# Fitting a nanobody to the surface of ThiS

A surface that mixes exposed hydrocarbon with polar loops poses a double problem. A binder gains by covering the nonpolar side chains, but any backbone amide or carbonyl it buries along the way needs a hydrogen-bond partner to replace water. The site considered here, on the sulfur carrier protein ThiS from Flexivirga, was such a surface, and the binder was a 124-residue nanobody. All structures and binding outcomes were computed, not measured.

Target sequence: MTHTYRLNGDARTWQPGITLRQTLTTEGMEGTWFAVALNGAVVPASQWDATAVPPDSELEIIQPCQGG

Starting binder: QVQLQQSGGGLVQAGGSLRLSCAASGRISSDLQVGWFRQAPGKEREFVGGILWGSGRTTYADSVRGRFTISRDDAKATVYLQMNSLKPEDTAVYYCATLDYFGLTTLSDLKIIWGQGTQVTVSS

Structure prediction before any mutation:
Amino acid sequence: MTHTYRLNGDARTWQPGITLRQTLTTEGMEGTWFAVALNGAVVPASQWDATAVPPDSELEIIQPCQGG
Amino acid sequence: QVQLQQSGGGLVQAGGSLRLSCAASGRISSDLQVGWFRQAPGKEREFVGGILWGSGRTTYADSVRGRFTISRDDAKATVYLQMNSLKPEDTAVYYCATLDYFGLTTLSDLKIIWGQGTQVTVSS
């Protein structure tokens, strides 16, 4: 059975051994000003390389900004 | 708590250069993620560029790409914005910012920590 994770509500194909850093790269997160939560827990940038993304995970990315 | 102290602004002729500094102090971690923003009179604050501290990756707004460079000094916990080929349109108050993760459980509670701002004025 193919496993998935969700990115901002959208399903994606999950792969064994995928890290948070790899996931962000695959999703084209090329910016430098954004925040990430995995399964409701905020993950700081220093931890992205060491953080595994389990199957069926919920991943949320936002770009916090004041005004437009 | 993290605190940001800015320096390096001023008046410069068009075509000139300035370097802005943003020094982090207080509760500092290797997670520093610094954004540079600017706000001209009567306009909304806009993103200029940023750096991911861990990887060193930088990105820039299109309006400054090729003219501005962001760098860091790990020992001083300081980020620099090198501004070259300055134009009168670059006149603004420049702010550095970082994301405060301390005690945070959800993204809705995320807070931005702003530096105090520094004026950059580019004369024609």

Residues are numbered sequentially along each chain, without an antibody numbering scheme. At the start, the target's Trp33 lay against the binder's framework residues Phe37 and Phe47 and its CDR3 residues Ala97, Leu99 and Ile112. CDR2 met the target loop from Glu30 to Thr32, CDR1 reached the target's Phe34, Pro44 and Ser46, and CDR3 extended across the target's strands. Each step made substitutions in the best binder so far, called the parent, and was judged against it.

## Step 1: Position 99

With phenylalanine in place of Leu99 in CDR3, the modelled complex was about as favorable as the parent's. Leucine had rested against the target's Trp33 and Pro64. The ring kept both and reached the target's Phe34 and Ala35, while the binder's Phe37 picked up the target's Cys65. The site apparently had room for either hydrophobic residue, but the wider contact brought no clear gain, and leucine stayed.

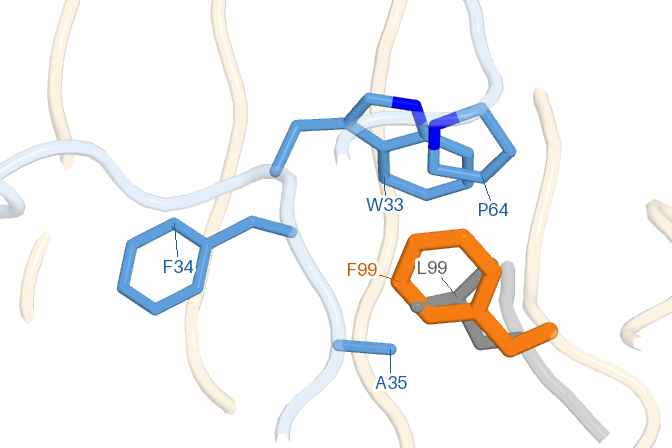
Phenylalanine in place of Leu99 beside target Trp33, Phe34, Ala35 and Pro64, with the old side chain gray, the new one orange and target residues blue. Dashes in these pictures mark polar contacts in a single prediction; only those that persist from model to model count as bonds in the text.

## Step 2: Positions 31 and 33

Asparagine in place of Asp31 and lysine in place of Gln33, both in CDR1, seemed to diminish predicted affinity sharply. Asp31 had lain against the target's Pro44 and hydrogen-bonded to both backbone and side chain of its Ser46, while Gln33 had bonded to the backbone of its Phe34. The variant could not be placed reliably and was dropped. Removing a carboxylate and adding a cation may have upset these polar pairings, though either change could have been responsible.

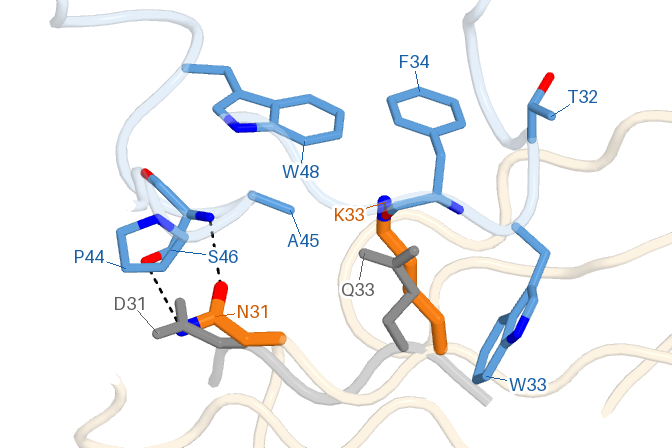
Asparagine in place of Asp31 and lysine in place of Gln33, near target Trp33, Phe34, Pro44 and Ser46.

## Step 3: Positions 50 and 97

Asparagine in place of Gly50, with serine in place of Ala97, put predicted affinity in a lower class, and the parent was kept. In CDR2, Gly50 had made a backbone hydrogen bond to the target's Thr32, and Ala97 had touched the target's Trp33. No dependable binding geometry emerged. Crowding at the glycine site or a hydroxyl against the indole could each have been costly.

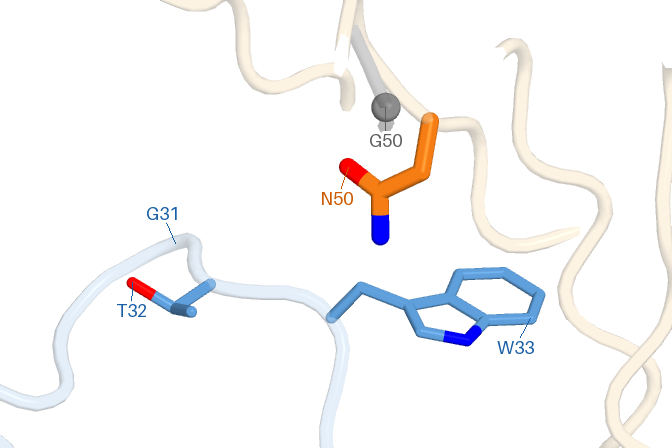
Asparagine in place of Gly50, near target Gly31, Thr32 and Trp33.

## Step 4: Position 51

In simulations, the variant with leucine in place of Ile51 bound about as favorably as the parent. Both isomers only grazed the target's Thr32, although the neighboring binder residue Leu52 gained contact with the target's Ala45. A conservative exchange at so marginal a contact probably had little to alter, and it was not carried forward.

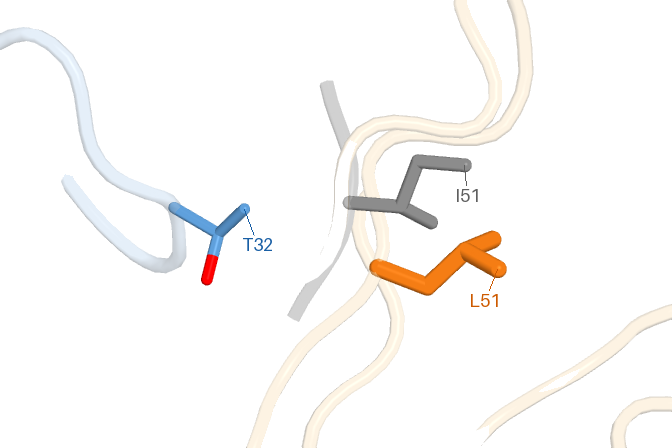
Leucine in place of Ile51, near target Thr32.

## Step 5: Positions 97 and 105

Glutamine in place of Ala97 and serine in place of Thr105, both in CDR3, appeared to weaken predicted binding, and neither was retained. Thr105 had only brushed the target's Gly40 to Val42, whereas Ala97 had sat against its Trp33. The variant's position on the target was uncertain. As in step 3, a polar residue at 97 was a plausible cause, but it was not tested alone.

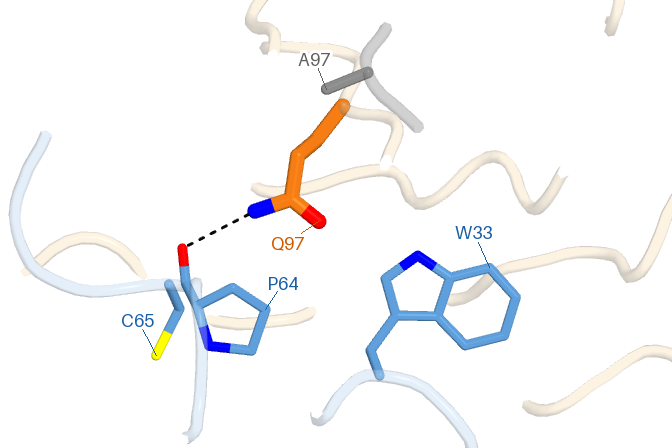
Glutamine in place of Ala97, near target Trp33, Pro64 and Cys65.

## Step 6: Position 101

Proline in place of Tyr101 in CDR3 raised the predicted affinity, and this variant became the parent. Tyrosine had covered the target's Val42 and Pro44; proline kept only Pro44. Elsewhere, the binder's Asp31 gained a hydrogen bond to the backbone of the target's Ala45, and its Leu99 reached the target's Phe34. Proline restricts backbone rotation, so it may have held CDR3 in a shape that let other residues seat better.

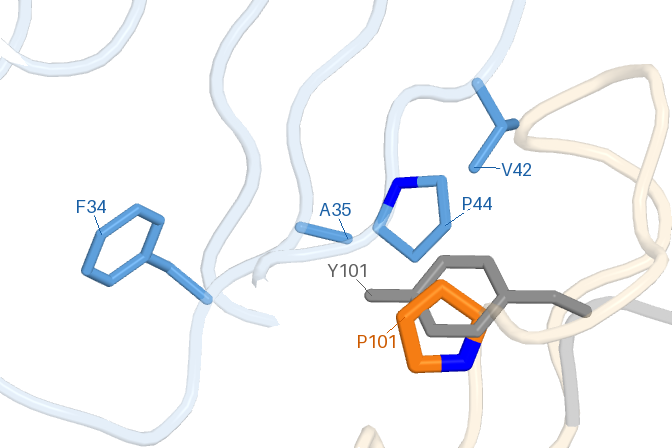
Proline in place of Tyr101, beside target Val42 and Pro44.

## Step 7: Positions 57 and 101

With serine in place of Arg57 and tyrosine in place of Pro101, the modelled binding was less favorable, so the parent stood. In CDR2, Arg57 had lain along the target's Glu30 and bonded to its backbone; serine merely skimmed the target's Gly31 and Thr32. The restored tyrosine touched the target's Ala35, Val42 and Pro44 and bonded to the backbone of its Phe34. Since the reversal undid step 6, the cost of losing arginine could not be read separately.

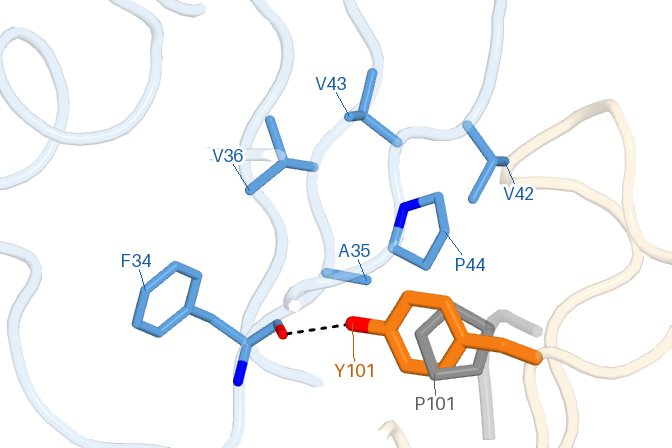
Tyrosine in place of Pro101, near target Phe34, Ala35, Val42 and Pro44.

## Step 8: Positions 52 and 107

Serine in place of Leu52 and tryptophan in place of Leu107 seemed to lower computed affinity, and both were discarded. In CDR3, Leu107 had covered the target's Ala35, Ala37, Val42, Glu60 and Ile62. Tryptophan kept these, added Val36 and hydrogen-bonded to Glu60. Ser52 and the binder's Gln33 formed bonds to the target's Thr32, but the binder's Thr59 lost its own bond there and its contact with the target's Gly31. That reshuffling may have offset the gains, though the contacts gave no firm explanation.

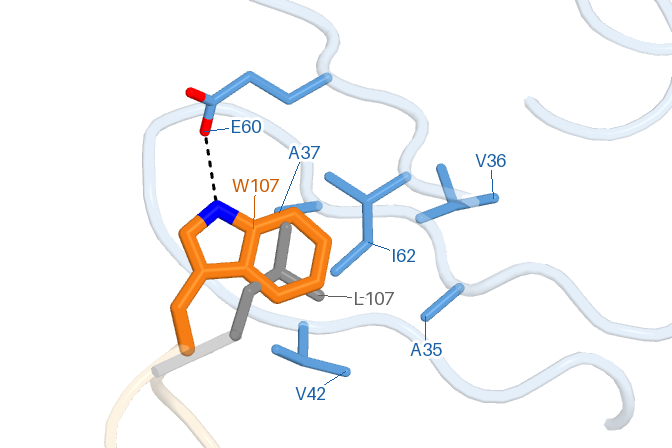
Tryptophan in place of Leu107, over target Ala35, Val36, Ala37, Val42, Glu60 and Ile62.

## Step 9: Positions 52 and 105

For arginine in place of Leu52 with asparagine in place of Thr105, the predicted affinity class improved, and both entered the parent. Leu52 had scarcely reached the target's Thr32 and Ala45. Arginine, long and tipped with hydrogen-bond donors, bonded to the backbone of the target's Gly31 and lay against its Trp48. Asn105 kept the backbone-to-backbone bond that threonine by then made with the target's Val42. The new contacts pointed to arginine, but this step could not apportion the gain.

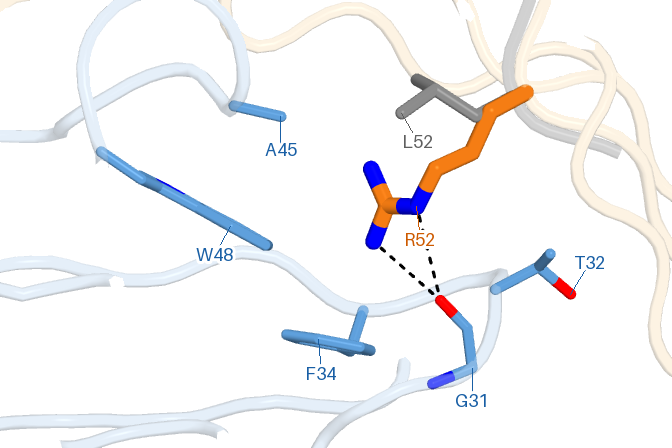
Arginine in place of Leu52, near target Gly31, Thr32, Ala45 and Trp48.

## Step 10: Position 112

The variant with valine in place of Ile112 in CDR3 bound about as well as the parent in simulations. Both branched side chains met the target's Trp33 and Pro64, suggesting that isoleucine's extra carbon contributed little. The parent remained unchanged.

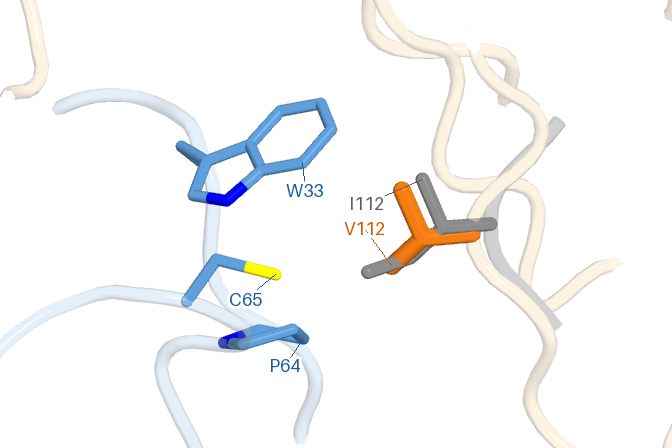
Valine in place of Ile112, beside target Trp33, Pro64 and Cys65.

## Step 11: Positions 104 and 112

Valine in place of Leu104, together with valine in place of Ile112, seemed to enhance predicted affinity, and the pair was carried forward. Val112 again met the target's Trp33 and Pro64, while Val104 hardly reached the target's Val42, against which leucine had rested. Because Val112 alone had been neutral, the gain probably came from Val104 or from the combination. The contacts did not explain it.

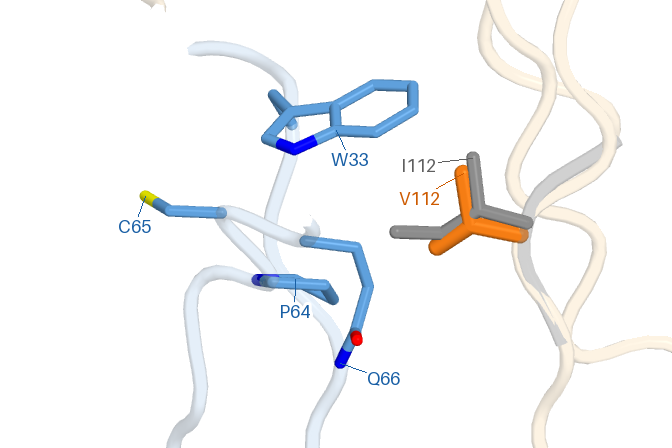
Valine in place of Ile112, near target Trp33, Pro64, Cys65 and Gln66.

## Step 12: Positions 104 and 105

Alanine in place of Val104 and threonine in place of Asn105 compromised predicted affinity, so neither was kept. Position 104 still only grazed the target's Val42, and position 105 kept its backbone bond to that residue. With contacts unchanged, a difference in the loop's conformational preferences was one possible cause.

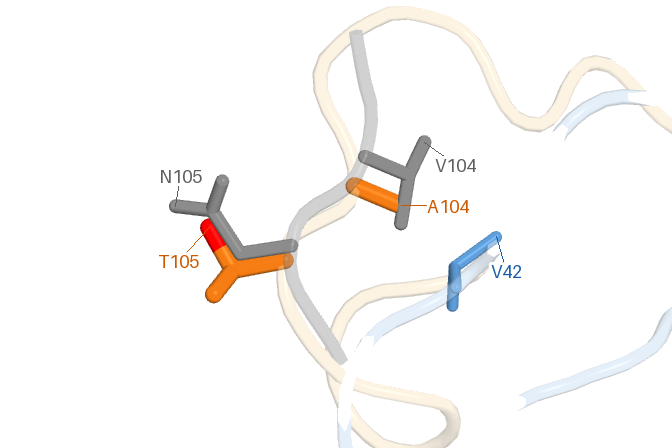
Alanine in place of Val104 and threonine in place of Asn105, beside target Val42.

## Step 13: Position 97

With proline in place of Ala97, the simulated binding was far less favorable, and alanine stayed. Its methyl group had touched the target's Trp33, whereas the variant found no well-defined placement. Proline lacks an amide hydrogen and may have distorted the strand leading into CDR3. Serine, glutamine and proline had all appeared here in poorer variants, consistent with a snug site suited to alanine, though only proline was tested alone.

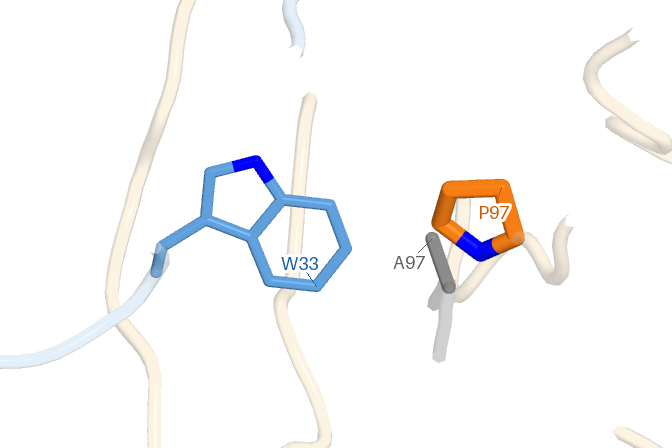
Proline in place of Ala97 beside target Trp33, with the variant laid onto the parent's pose.

## Step 14: Position 101

Leucine in place of Pro101 appeared to reduce modelled affinity, and proline was retained. Leucine kept the contact with the target's Pro44 and added its Val42. The binder's Val104 also closed on that valine, and its Leu110 reached the target's Ala35 and Ile62. Tyrosine and leucine thus both touched more than proline yet fared worse, supporting the inference that loop shape mattered more here than coverage.

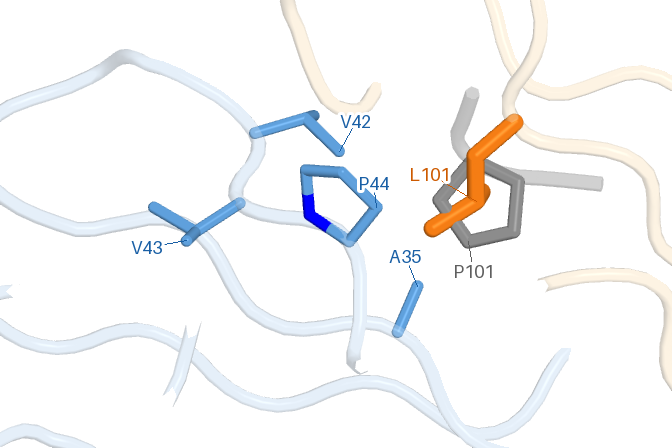
Leucine in place of Pro101, near target Ala35, Val42 and Pro44.

## Step 15: Position 107

Glycine in place of Leu107 put predicted affinity in a much lower class, and the variant was set aside. Leucine had covered the target's Ala37, Val42, Glu60 and Ile62; glycine held no lasting contact. Although the binder's Leu110 reached Ile62, its Asn105 lost the bond to the target's Val42, and its Asp31 lost the bond to the target's Ala45 and its packing against Ser46. Leu107 therefore seemed to anchor the interface well beyond its own patch.

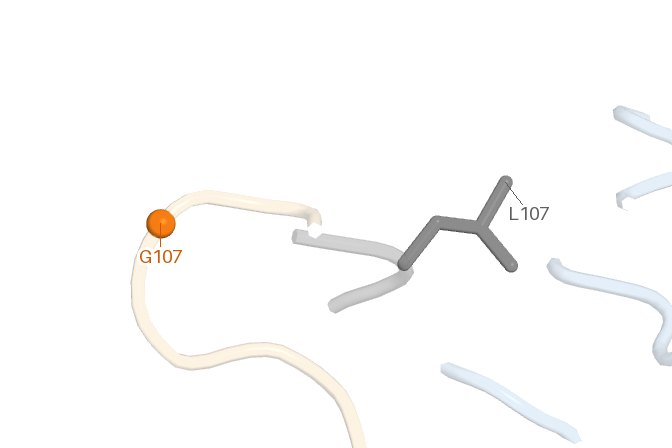
Glycine in place of Leu107, with the parent laid onto the new pose and no target residue close enough to be drawn.

## Step 16: Positions 52 and 98

In simulations, the variant with serine in place of Arg52 and isoleucine in place of Thr98 bound far less favorably, leaving the parent in place. Serine lost arginine's contacts with the target's Gly31 backbone and Trp48, and the binder's Gln33 lost its bond to the target's Phe34. Either residue at 98 only skirted the target's Trp33. The pattern suggested that arginine's reach mattered, although Ile98 could also have disturbed CDR3.

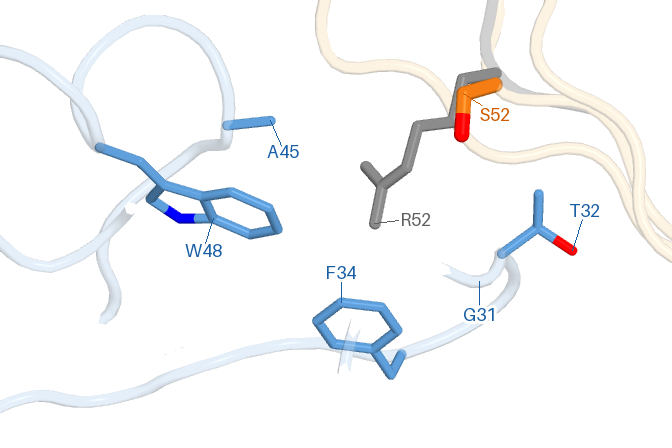
Serine in place of Arg52, near target Gly31, Thr32 and Trp48.

## Step 17: Positions 31 and 110

Leucine in place of Asp31 and asparagine in place of Leu110 seemed to diminish predicted affinity greatly, and both were dropped. No trustworthy arrangement of the complex resulted. Leucine's side chain could not reproduce aspartate's hydrogen bonding at the target's Ala45 and Ser46, while Leu110 had been only loosely near the target's Ala35 and Ile62. This made position 31 the likelier cause, without isolating it.

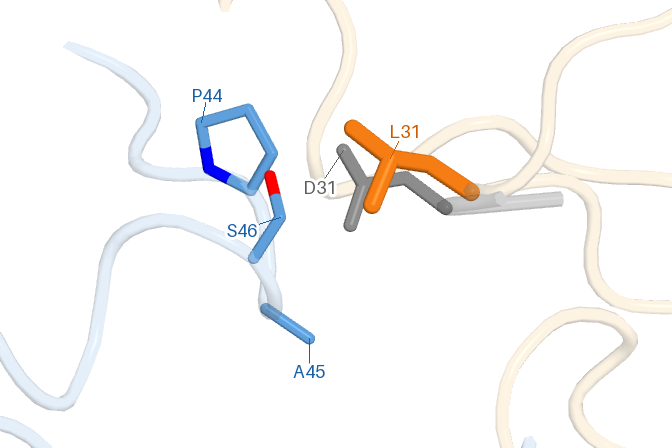
Leucine in place of Asp31 near target Pro44, Ala45 and Ser46, with the variant laid onto the parent's pose.

## Step 18: Positions 107 and 112

With lysine in place of Leu107 and leucine in place of Val112, predicted affinity fell, and the parent was kept. Lysine formed a salt bridge with the target's Glu60 and still touched its Ile62, but gave up its Ala37 and Val42. Leu112 preserved valine's contacts. The binder's Val104 and Leu110 gained contact with the target's Val42, while its Arg52 left the target's Trp48. A charge pair, costly to desolvate, may have been a poor trade for leucine's fit, though Leu112 could have contributed.

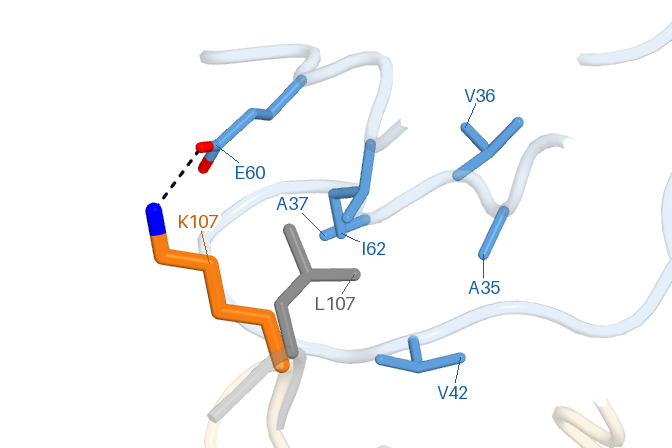
Lysine in place of Leu107, near target Ala37, Val42, Glu60 and Ile62.

## The resulting design

The best design overall was the parent from step 11, carrying Arg52, Pro101, Val104, Asn105 and Val112. It was predicted to bind far better than the starting nanobody, with a confidently modelled interface.

Final binder: QVQLQQSGGGLVQAGGSLRLSCAASGRISSDLQVGWFRQAPGKEREFVGGIRWGSGRTTYADSVRGRFTISRDDAKATVYLQMNSLKPEDTAVYYCATLDPFGVNTLSDLKVIWGQGTQVTVSS

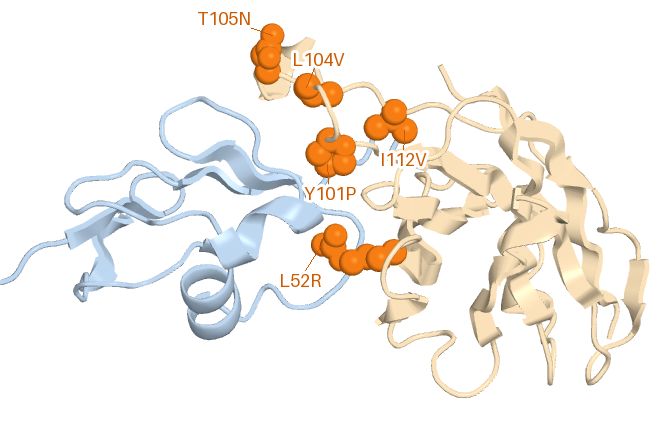
The final complex, with the target pale blue, the binder pale orange and side chains that differ from the start as orange spheres.

## What this target wants from a binder

The predictions favored nonpolar cover for two patches. The target's Trp33 was enclosed by the binder's Phe37, Phe47, Ala97, Leu99 and Val112. Position 97 did best as alanine, while 99 tolerated phenylalanine and 112 isoleucine. The target's Ala37, Val42, Glu60 and Ile62 were best served by leucine at binder position 107.

Around these patches, the favored binder supplied polar partners, largely for the target's backbone: Asp31 for Ala45 and Ser46, Gln33 for Trp33 and Phe34, Arg52 for Gly31, Arg57 for Glu30, Thr59 for Thr32 and Asn105 for Val42. Support for these came from contacts and paired substitutions, so individual contributions remained uncertain. Within CDR3, the predictions preferred proline at 101 and, less directly, valine at 104.

They argued most clearly against proline at 97, glycine at 107 and larger residues at 101. More tentatively, they disfavored polar residues at 97, tryptophan or lysine at 107, serine at 52 and replacement of Asp31. Added contacts alone were a poor guide to predicted binding at this site.